Side-chain swaps in an antibody Fv against a phage associated protein

A loop phenylalanine stood out as the only aromatic residue in a largely acidic site on the target, a phage associated protein from Neisseriaceae. All structures and outcomes described here were computed, and remain predictions untested by measurement.

Target sequence: MPNFEMRYIVQDLESFEFLYPDPAGDIGLTPYIKLAGKFETRDDALTAGMDEIGEQFAVFAFWEAVES

Starting Fv, numbered sequentially along each chain: VH: QVQLVQSGAEVKKPGASVKVSCKASGYTFTDFGINWMRQAPGQGLEWMGWIDPDDGETKYADKFQGRVTFTLDTSISTAYMELSRLRSDDTAVYYCAREDRFKEFALDYWGQGTLVTVSS VL: DVVMTQSPLSLPVTLGQPASISCRSSQSLLHNNKHNLLHWYLQKPGQSPQLLIYKASRRDSGVPDRFSGSGSGTDFTLKISRVEAEDVGVYYCMQTIQTPFTFGQGTKLEIK

Backbone model:
């Protein structure tokens, strides 16, 4: 039976795109929410937002089913 | 609760192969890379390489190229490391660890380790 | 390969006192003029390594705030403001600027 875990995504408030890890090994932005990189804690998401975007970002939370 | 659980200890003879498994749980397996390290008794950590579970791409440290193979079974969220043509100096604890791209490839969760002993 | 050099290799410390561990790389770990790809791990006796600090200065979730990391380029420092008994173990720095990823030799922290 799957369990649910809280997940977080980060949106740049200037472009409205989402942080995502690109295949080349850098951190980029994507307009597609389904490709947004997911964070397991709010602190990790906040740190990534500050590091990659600066001040103009939002963190959104949602529940995701995961393998137990 | 992210967890990586590795297969049990192995005793092998020189020239044999060993395959260590690493089962992941508590997260989306394809979102994070899997790295393999080893640690000889009383020694430091040595990186062996990584596998990207999203596309299956691998990178091997040069000293293991040709002897090590990383594979996956995504249906059971499991990574495998196979090391062939074993020598006595391959005796070590082998670790799998999850890499996080947002942490610039820091290894945020590690398996419990698998002791491989190679003796004649 | 990027060579990572730690000092000291052995660090006896009195409980409650500060500790400081140095890590030096053979080339700059600064990526894109933004982030230092240098991480710190603690391996407690009989355990797997655990992440303490990533990107030189970011504490991983759940790591006590007595741990701090600093430095840039080629010189990095891990500090423990007040050593506790649970901090005993071997500390490793690791670079991820290029493959092969490489570790320092380790610093064994002991209570004297």
């Amino acid at each position: 039976m799957p369990n649910f875990e809280m997940r977080y995504i980060v949106q740049d408030l200037e472009s409205f795109e989402f942080l995502y890890p690109d295949p080349a090994g850098d951190i980029g932005l994507t307009p597609y929410i389904k490709l947004a990189g997911k964070f397991e804690t709010r602190d990790d998401a906040l740190t990534a937002g500050m590091d990659e975007i600066g001040e103009q970002f939002a963190v959104f939370a949602f529940w995701e089913a995961v393998e137990s | 609760q992210v967890q990586l659980v590795q297969s049990g200890a192995e005793v092998k003879k020189p020239g044999a192969s060993v395959k260590v498994s690493c089962k992941a749980s508590g997260y989306t397996f394809t979102d994070f890379g899997i790295n393999w390290m080893r640690q000889a008794p009383g020694q430091g950590l040595e990186w062996m390489g990584w596998i990207d579970p999203d596309d299956g791409e691998t990178k091997y440290a040069d000293k293991f190229q040709g002897r090590v193979t990383f594979t996956l079974d995504t249906s059971i969220s499991t990574a495998y490391m196979e090391l062939s043509r074993l020598r006595s100096d391959d005796t070590a604890v082998y670790y799998c660890a999850r890499e996080d791209r947002f942490k610039e490839f820091a290894l945020d969760y590690w398996g419990q380790g698998t002791l491989v002993t190679v003796s004649s | 390969d990027v060579v990572m050099t730690q000092s000291p290799l052995s660090l006896p410390v009195t409980l409650g006192q500060p500790a400081s561990i140095s890590c030096r790389s053979s080339q700059s770990l600064l990526h894109n003029n933004k982030h230092n790809l240098l991480h710190w791990y603690l391996q407690k006796p009989g355990q797997s390594p655990q992440l303490l600090i990533y990107k030189a200065s970011r504490r991983d979730s759940g790591v006590p705030d007595r741990f701090s990391g600093s430095g840039s380029g080629t010189d990095f420092t891990l500090k423990i403001s007040r050593v506790e008994a649970e901090d005993v173990g071997v500390y490793y720095c690791m670079q991820t600027i290029q493959t092969p990823f490489t570790f320092g030799q380790g610093t064994k922290l002991e209570i004297k």

The first mutant combined heavy-chain Asp100 to Asn with Phe102 to Leu, both in CDR-H3. Asp100 had no stable contact, whereas Phe102 lay against target Leu19, Tyr20, Pro21, Ile27, Gly37 and Phe39. Compared with the start, the pair produced tighter predicted binding and became the current lead. Leu102 kept Pro21, Gly37 and Phe39, Asn100 stayed unengaged, and light-chain Ser61 gained hydrogen bonds to target Thr41 and Asp44. A better fit or the removal of a negative charge may have helped.

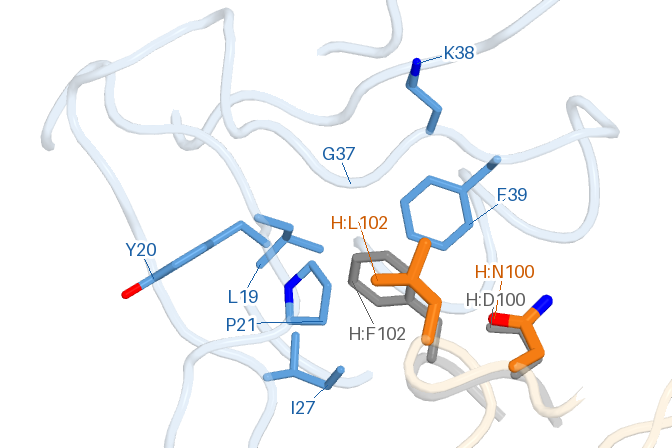
Heavy-chain Phe102 to Leu and Asp100 to Asn, with old side chains gray, new ones orange, and target residues including Pro21 and Phe39 blue. Here and below, any dashes link polar atoms that lie close in one sampled model; only those that persist from model to model count as bonds in the text.

Heavy-chain Arg101 to Leu was paired with Leu102 to Trp. Arg101 had touched target Pro21 and hydrogen-bonded to the Asp22 backbone, beside the patch held by Leu102. Predicted binding went down. Leu101 touched only target Pro23, while Trp102 covered the former phenylalanine footprint and bonded to the target Lys38 backbone. Either the lost arginine or the added bulk could have been responsible.

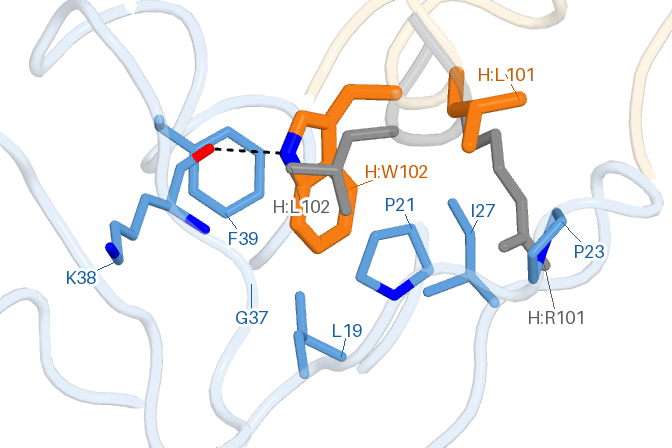
Heavy-chain Arg101 to Leu and Leu102 to Trp, near target Pro21, Pro23 and Lys38.

Heavy-chain Asp54 to Lys, at a CDR-H2 position without lasting contacts, next accompanied Leu102 to Trp at the target Phe39 patch. This mutant was a weaker predicted binder than the current lead. Lys54 found no partner, and although Trp102 spread widely, light-chain Ser61 lost both hydrogen bonds. The added positive charge apparently did not offset the larger ring.

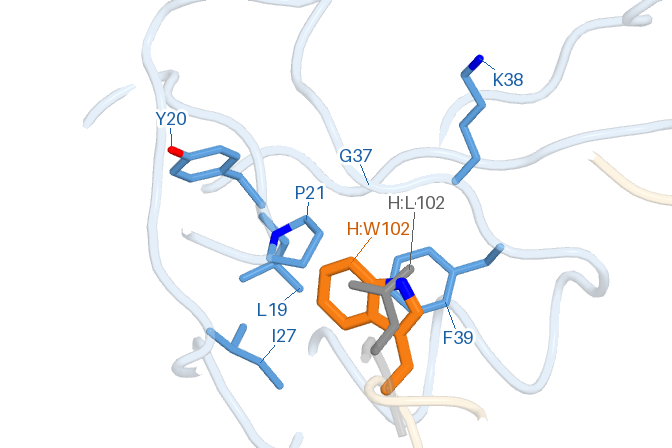
Heavy-chain Leu102 to Trp, with target Tyr20, Pro21 and Phe39.

Heavy-chain Arg98 to Tyr replaced the CDR-H3 residue that formed a salt bridge with target Glu40. Modelled binding deteriorated sharply. The complex could not be placed reliably, suggesting that it depended on a charge pair that neutral tyrosine could not supply.

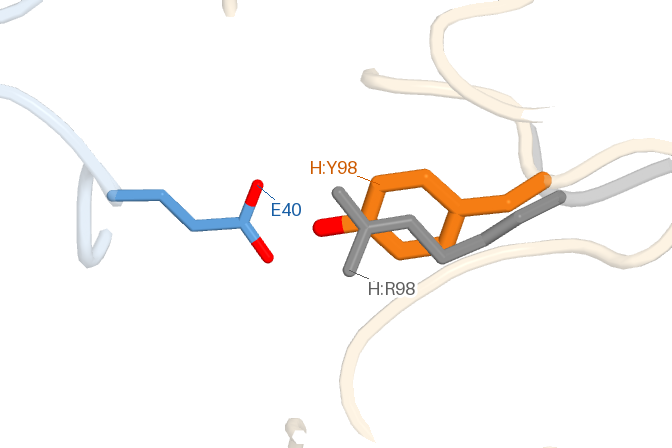
Heavy-chain Arg98 to Tyr, beside target Glu40.

Light-chain His31 to Phe and Lys34 to Arg altered CDR-L1, where His31 had hydrogen-bonded to target Asp26 and Lys34 had paired with Glu52. Relative to the current lead, the swaps weakened the predicted interaction. Arg34 bridged both acids, but Phe31 merely rested against Asp26, and light-chain Ser61 lost its hydrogen bonds. Offering a carboxylate a nonpolar ring may have cost more than the extra bridge returned.

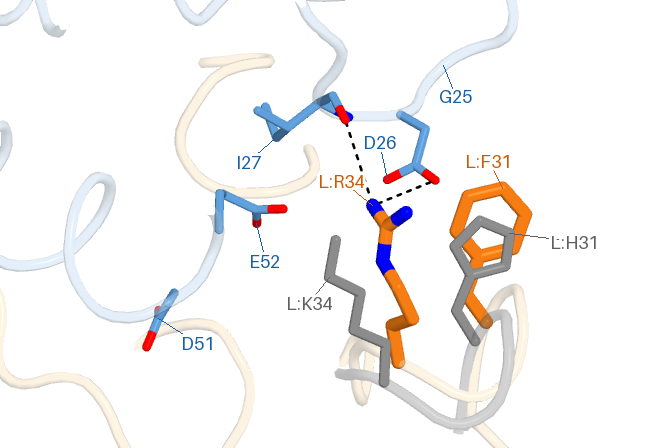
Light-chain His31 to Phe and Lys34 to Arg, with target Asp26, Ile27 and Glu52.

Heavy-chain Leu102 to Trp was then made alone, replacing the leucine against target Pro21, Gly37 and Phe39. Its computed affinity was lower than the current lead's. Tryptophan also reached target Leu19, Tyr20 and Ile27, but contacts with target Glu5, Gly25 and Asp26 disappeared elsewhere. The bulky ring probably disturbed the seating of the rest of the Fv.

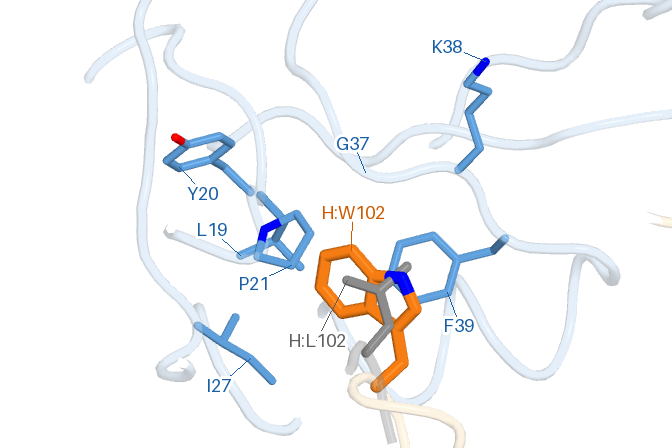
Heavy-chain Leu102 to Trp, among target Leu19, Tyr20, Ile27 and Phe39.

Heavy-chain Leu102 to Ser and Phe105 to Ile changed the residues lying on the target's Phe39 patch and Gly25, respectively. Together they produced much looser predicted binding. No dependable arrangement emerged; serine was plausibly too small and polar for the patch, though losing the Phe105 ring may also have mattered.

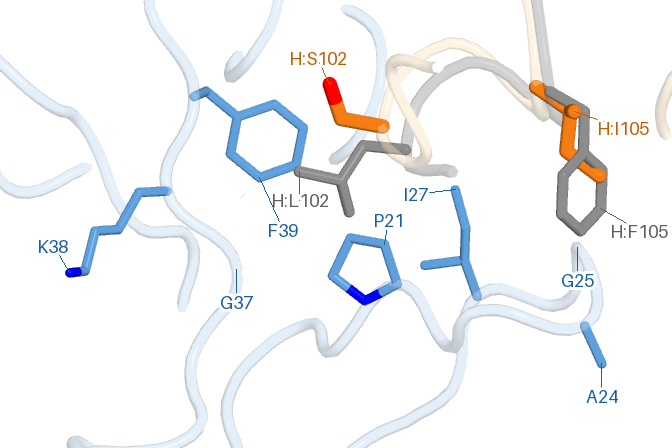
Heavy-chain Leu102 to Ser and Phe105 to Ile, with target Pro21, Gly25 and Phe39.

Heavy-chain Arg101 to Met changed the side chain that met target Pro21 and the Asp22 backbone. With this swap, modelled binding went down. Methionine retained the proline contact but not the hydrogen bond, implying that arginine's donor groups or charge contributed beyond packing alone.

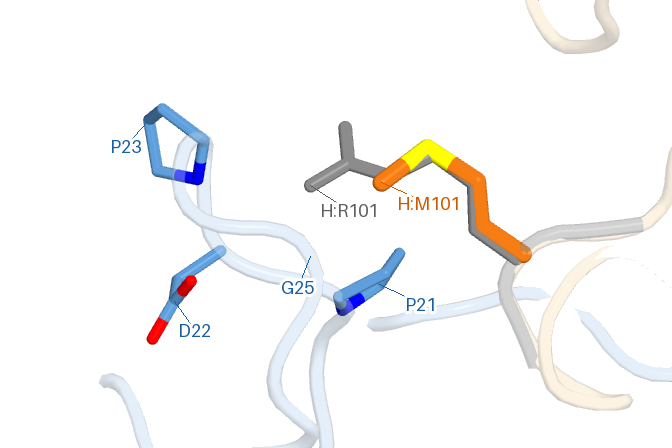
Heavy-chain Arg101 to Met, beside target Pro21 and Asp22.

Heavy-chain Leu102 to Glu put an acid where leucine had touched target Pro21, Gly37 and Phe39. The mutant was predicted to be a far weaker binder than the current lead. Its position on the target was uncertain, probably because burying a charge against a nonpolar patch is costly, particularly on an acidic protein.

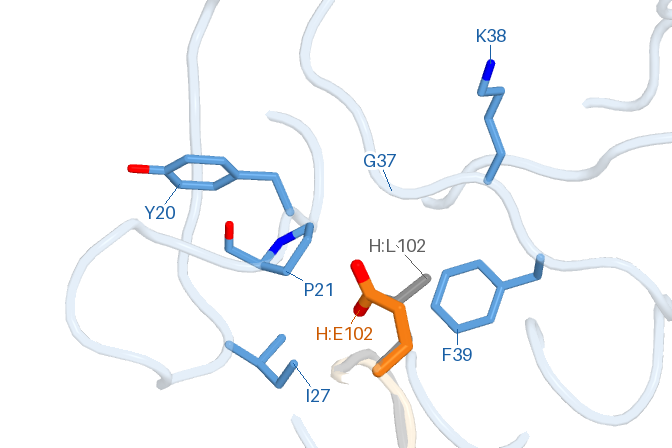
Heavy-chain Leu102 to Glu, overlaid on the earlier design's pose near target Pro21 and Phe39.

Heavy-chain Arg98 to Lys came with light-chain Asn32 to Tyr. Arg98 had paired with target Glu40, while Asn32 only grazed Asp26. Predicted binding deteriorated greatly, and no trustworthy complex was obtained. Lysine kept the charge but may have lacked arginine's reach and forked hydrogen bonding, although the tyrosine could have shared the blame.

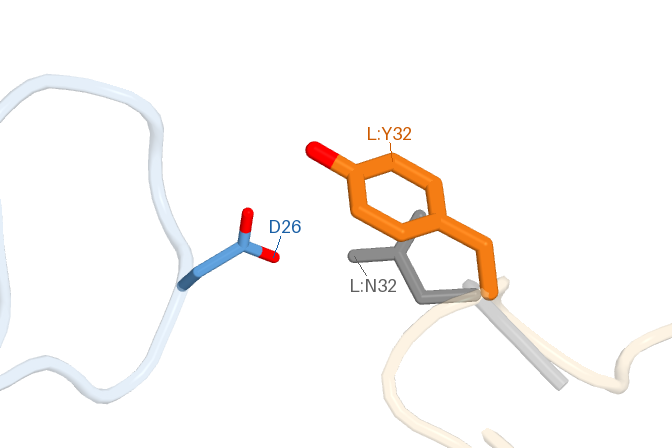
Light-chain Asn32 to Tyr, overlaid on the earlier design's pose beside target Asp26.

Light-chain Lys55 to His changed a CDR-L2 residue salt-bridged to target Asp51. Relative to the current lead, it made the modelled interaction weaker. His55 held no persistent contact, presumably because histidine is shorter and mostly uncharged.

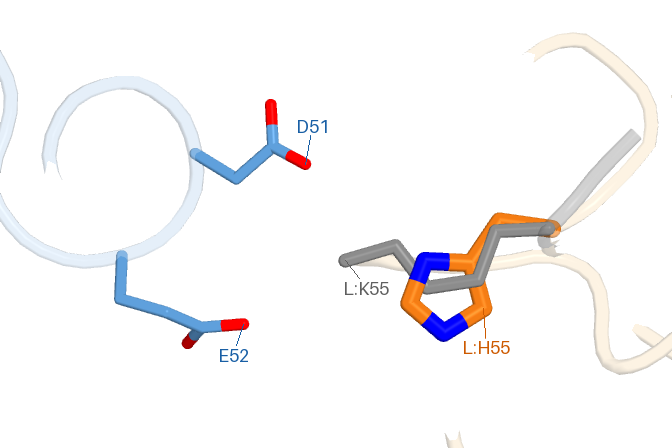
Light-chain Lys55 to His, with target Asp51 and Glu52.

Light-chain Asn32 to Lys and Asn33 to Gly replaced one residue that brushed target Asp26 and another with no regular partner. The mutant's predicted affinity was higher, and it became the current lead. Lys32 formed a salt bridge with Asp26, while Gly33 remained free. The charge pair, greater backbone freedom in CDR-L1, or both could have accounted for the gain.

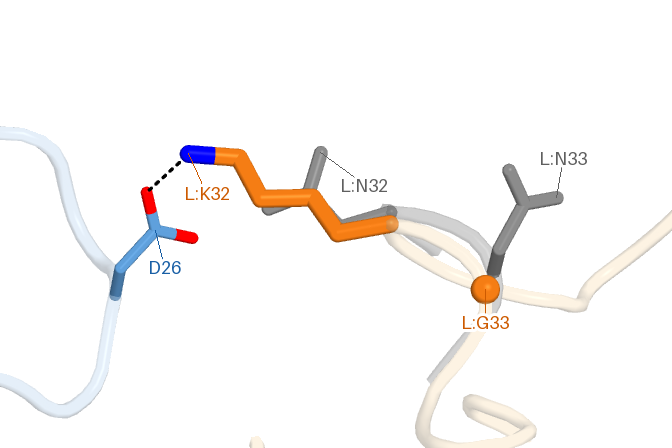
Light-chain Asn32 to Lys and Asn33 to Gly, near target Asp26.

Heavy-chain Arg98 to Tyr and Leu102 to Gly altered the partners of target Glu40 and the Phe39 patch. Compared with the current lead, they produced far looser computed binding. The binding geometry was unresolved, consistent with removing a salt bridge and a hydrophobic anchor together.

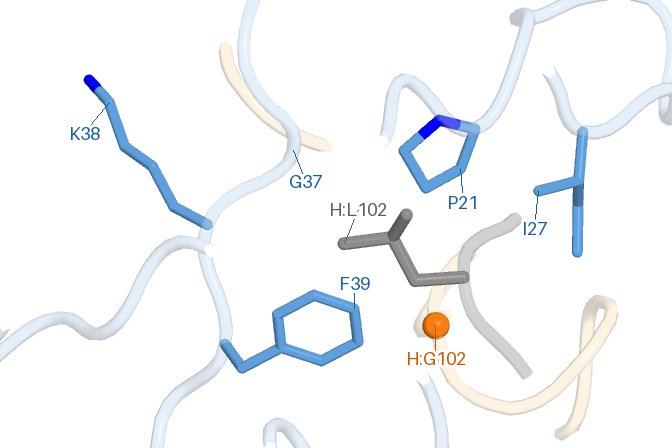
Heavy-chain Leu102 to Gly, with target Pro21, Gly37 and Phe39.

Heavy-chain Asp31 to Glu, in CDR-H1, joined light-chain Tyr54 to Phe, in the framework. Asp31 had paired with target Lys38 near Glu64, and Tyr54 had skimmed target Asp44 and Thr47. Expected binding went down. Glu31 kept the same neighbours, Phe54 skimmed only Asp44, and light-chain Ser61 lost its bond to target Thr41. These small differences did not clearly explain the result.

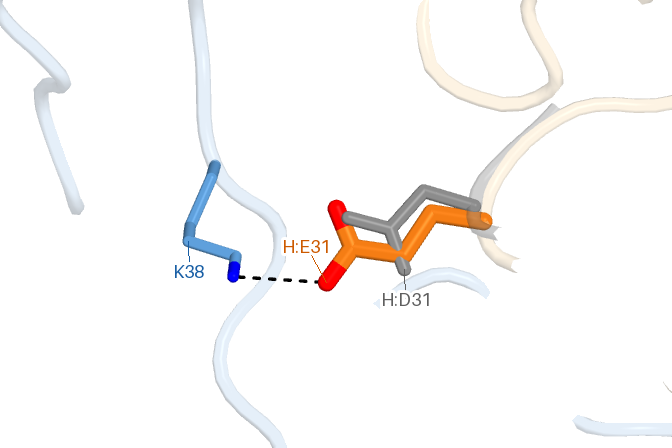
Heavy-chain Asp31 to Glu, beside target Lys38.

Light-chain Lys32 to Glu was combined with His35 to Asn. Lys32 had bridged to target Asp26, and His35 had touched Asp51 and hydrogen-bonded to Glu52. The mutant was about equal to the current lead in predicted binding and was not retained. Asn35 preserved the hydrogen bond, while Glu32 faced a like charge. This tolerance suggested that the Lys32 bridge mattered little, unless Asn35 compensated.

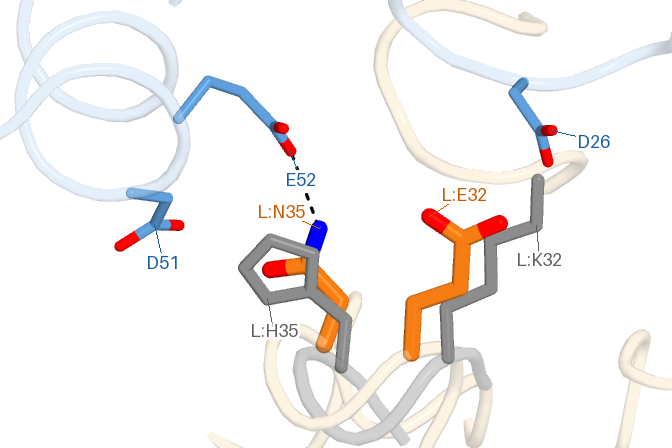
Light-chain Lys32 to Glu and His35 to Asn, with target Asp26, Asp51 and Glu52.

Heavy-chain Leu102 to Trp, at the target Phe39 patch, was tried with Glu104 to Tyr, which replaced an acid lying close to target Glu52. Modelled binding deteriorated. Tyr104 hydrogen-bonded to target Asp26 and touched Ile27, and Trp102 again spread broadly, but heavy-chain links to target Glu5 and Glu67 and the salt bridge to Lys38 were lost. The tryptophan may have masked any benefit from tyrosine.

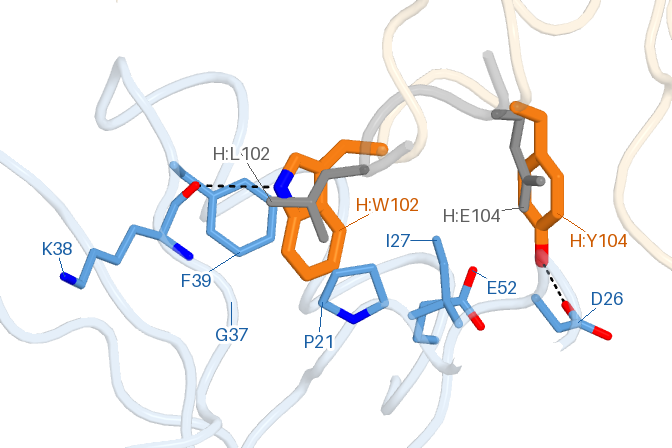
Heavy-chain Leu102 to Trp and Glu104 to Tyr, with target Asp26, Phe39 and Glu52.

Heavy-chain Glu104 to Arg changed only that CDR-H3 neighbour of target Glu52. Relative to the current lead, it made the predicted interaction much stronger and was kept. Arg104 formed salt bridges with target Asp26 and Glu52 and lay against Ile27. Turning repulsion into attraction probably outweighed the lost pairing of light-chain Lys34 with Glu52 and the lost contact of heavy-chain Leu102 with target Pro21.

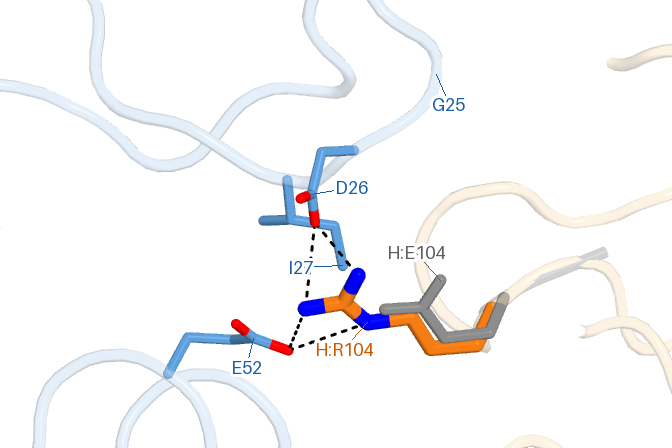
Heavy-chain Glu104 to Arg, with target Asp26, Ile27 and Glu52.

This mutant was the best overall, with far better predicted binding than the start. It carried heavy-chain Asp100 to Asn, Phe102 to Leu and Glu104 to Arg, together with light-chain Asn32 to Lys and Asn33 to Gly.

Final Fv: VH: QVQLVQSGAEVKKPGASVKVSCKASGYTFTDFGINWMRQAPGQGLEWMGWIDPDDGETKYADKFQGRVTFTLDTSISTAYMELSRLRSDDTAVYYCARENRLKRFALDYWGQGTLVTVSS VL: DVVMTQSPLSLPVTLGQPASISCRSSQSLLHKGKHNLLHWYLQKPGQSPQLLIYKASRRDSGVPDRFSGSGSGTDFTLKISRVEAEDVGVYYCMQTIQTPFTFGQGTKLEIK

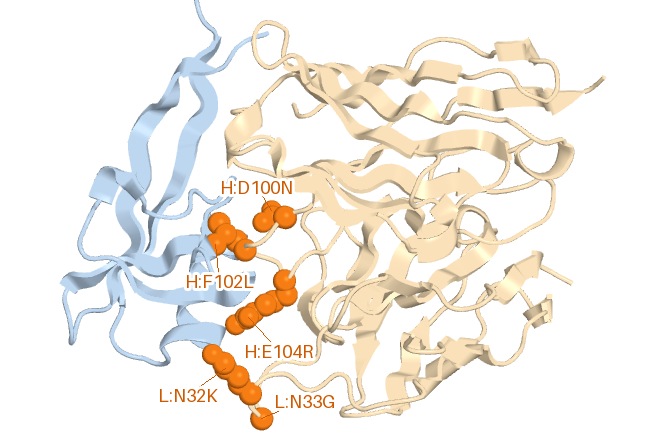
The final complex, with the target pale blue, the binder pale orange, and side chains differing from the start as orange spheres.

The predictions favored positive side chains placed directly against the target's acids: heavy-chain Arg104 between Asp26 and Glu52, heavy-chain Arg98 at Glu40, and light-chain Lys55 at Asp51. Heavy-chain Lys103 and light-chain Arg58 also formed salt bridges but were never varied. Alongside these, the predictions preferred heavy-chain Arg101, bonded to the target Asp22 backbone, and a medium-sized hydrophobic residue, leucine, at heavy-chain position 102 against target Gly37 and Phe39. They disfavored replacing heavy-chain Arg98, Arg101 or light-chain Lys55, leaving an acid at heavy-chain position 104, and giving position 102 tryptophan, an acid or, less certainly, a very small residue.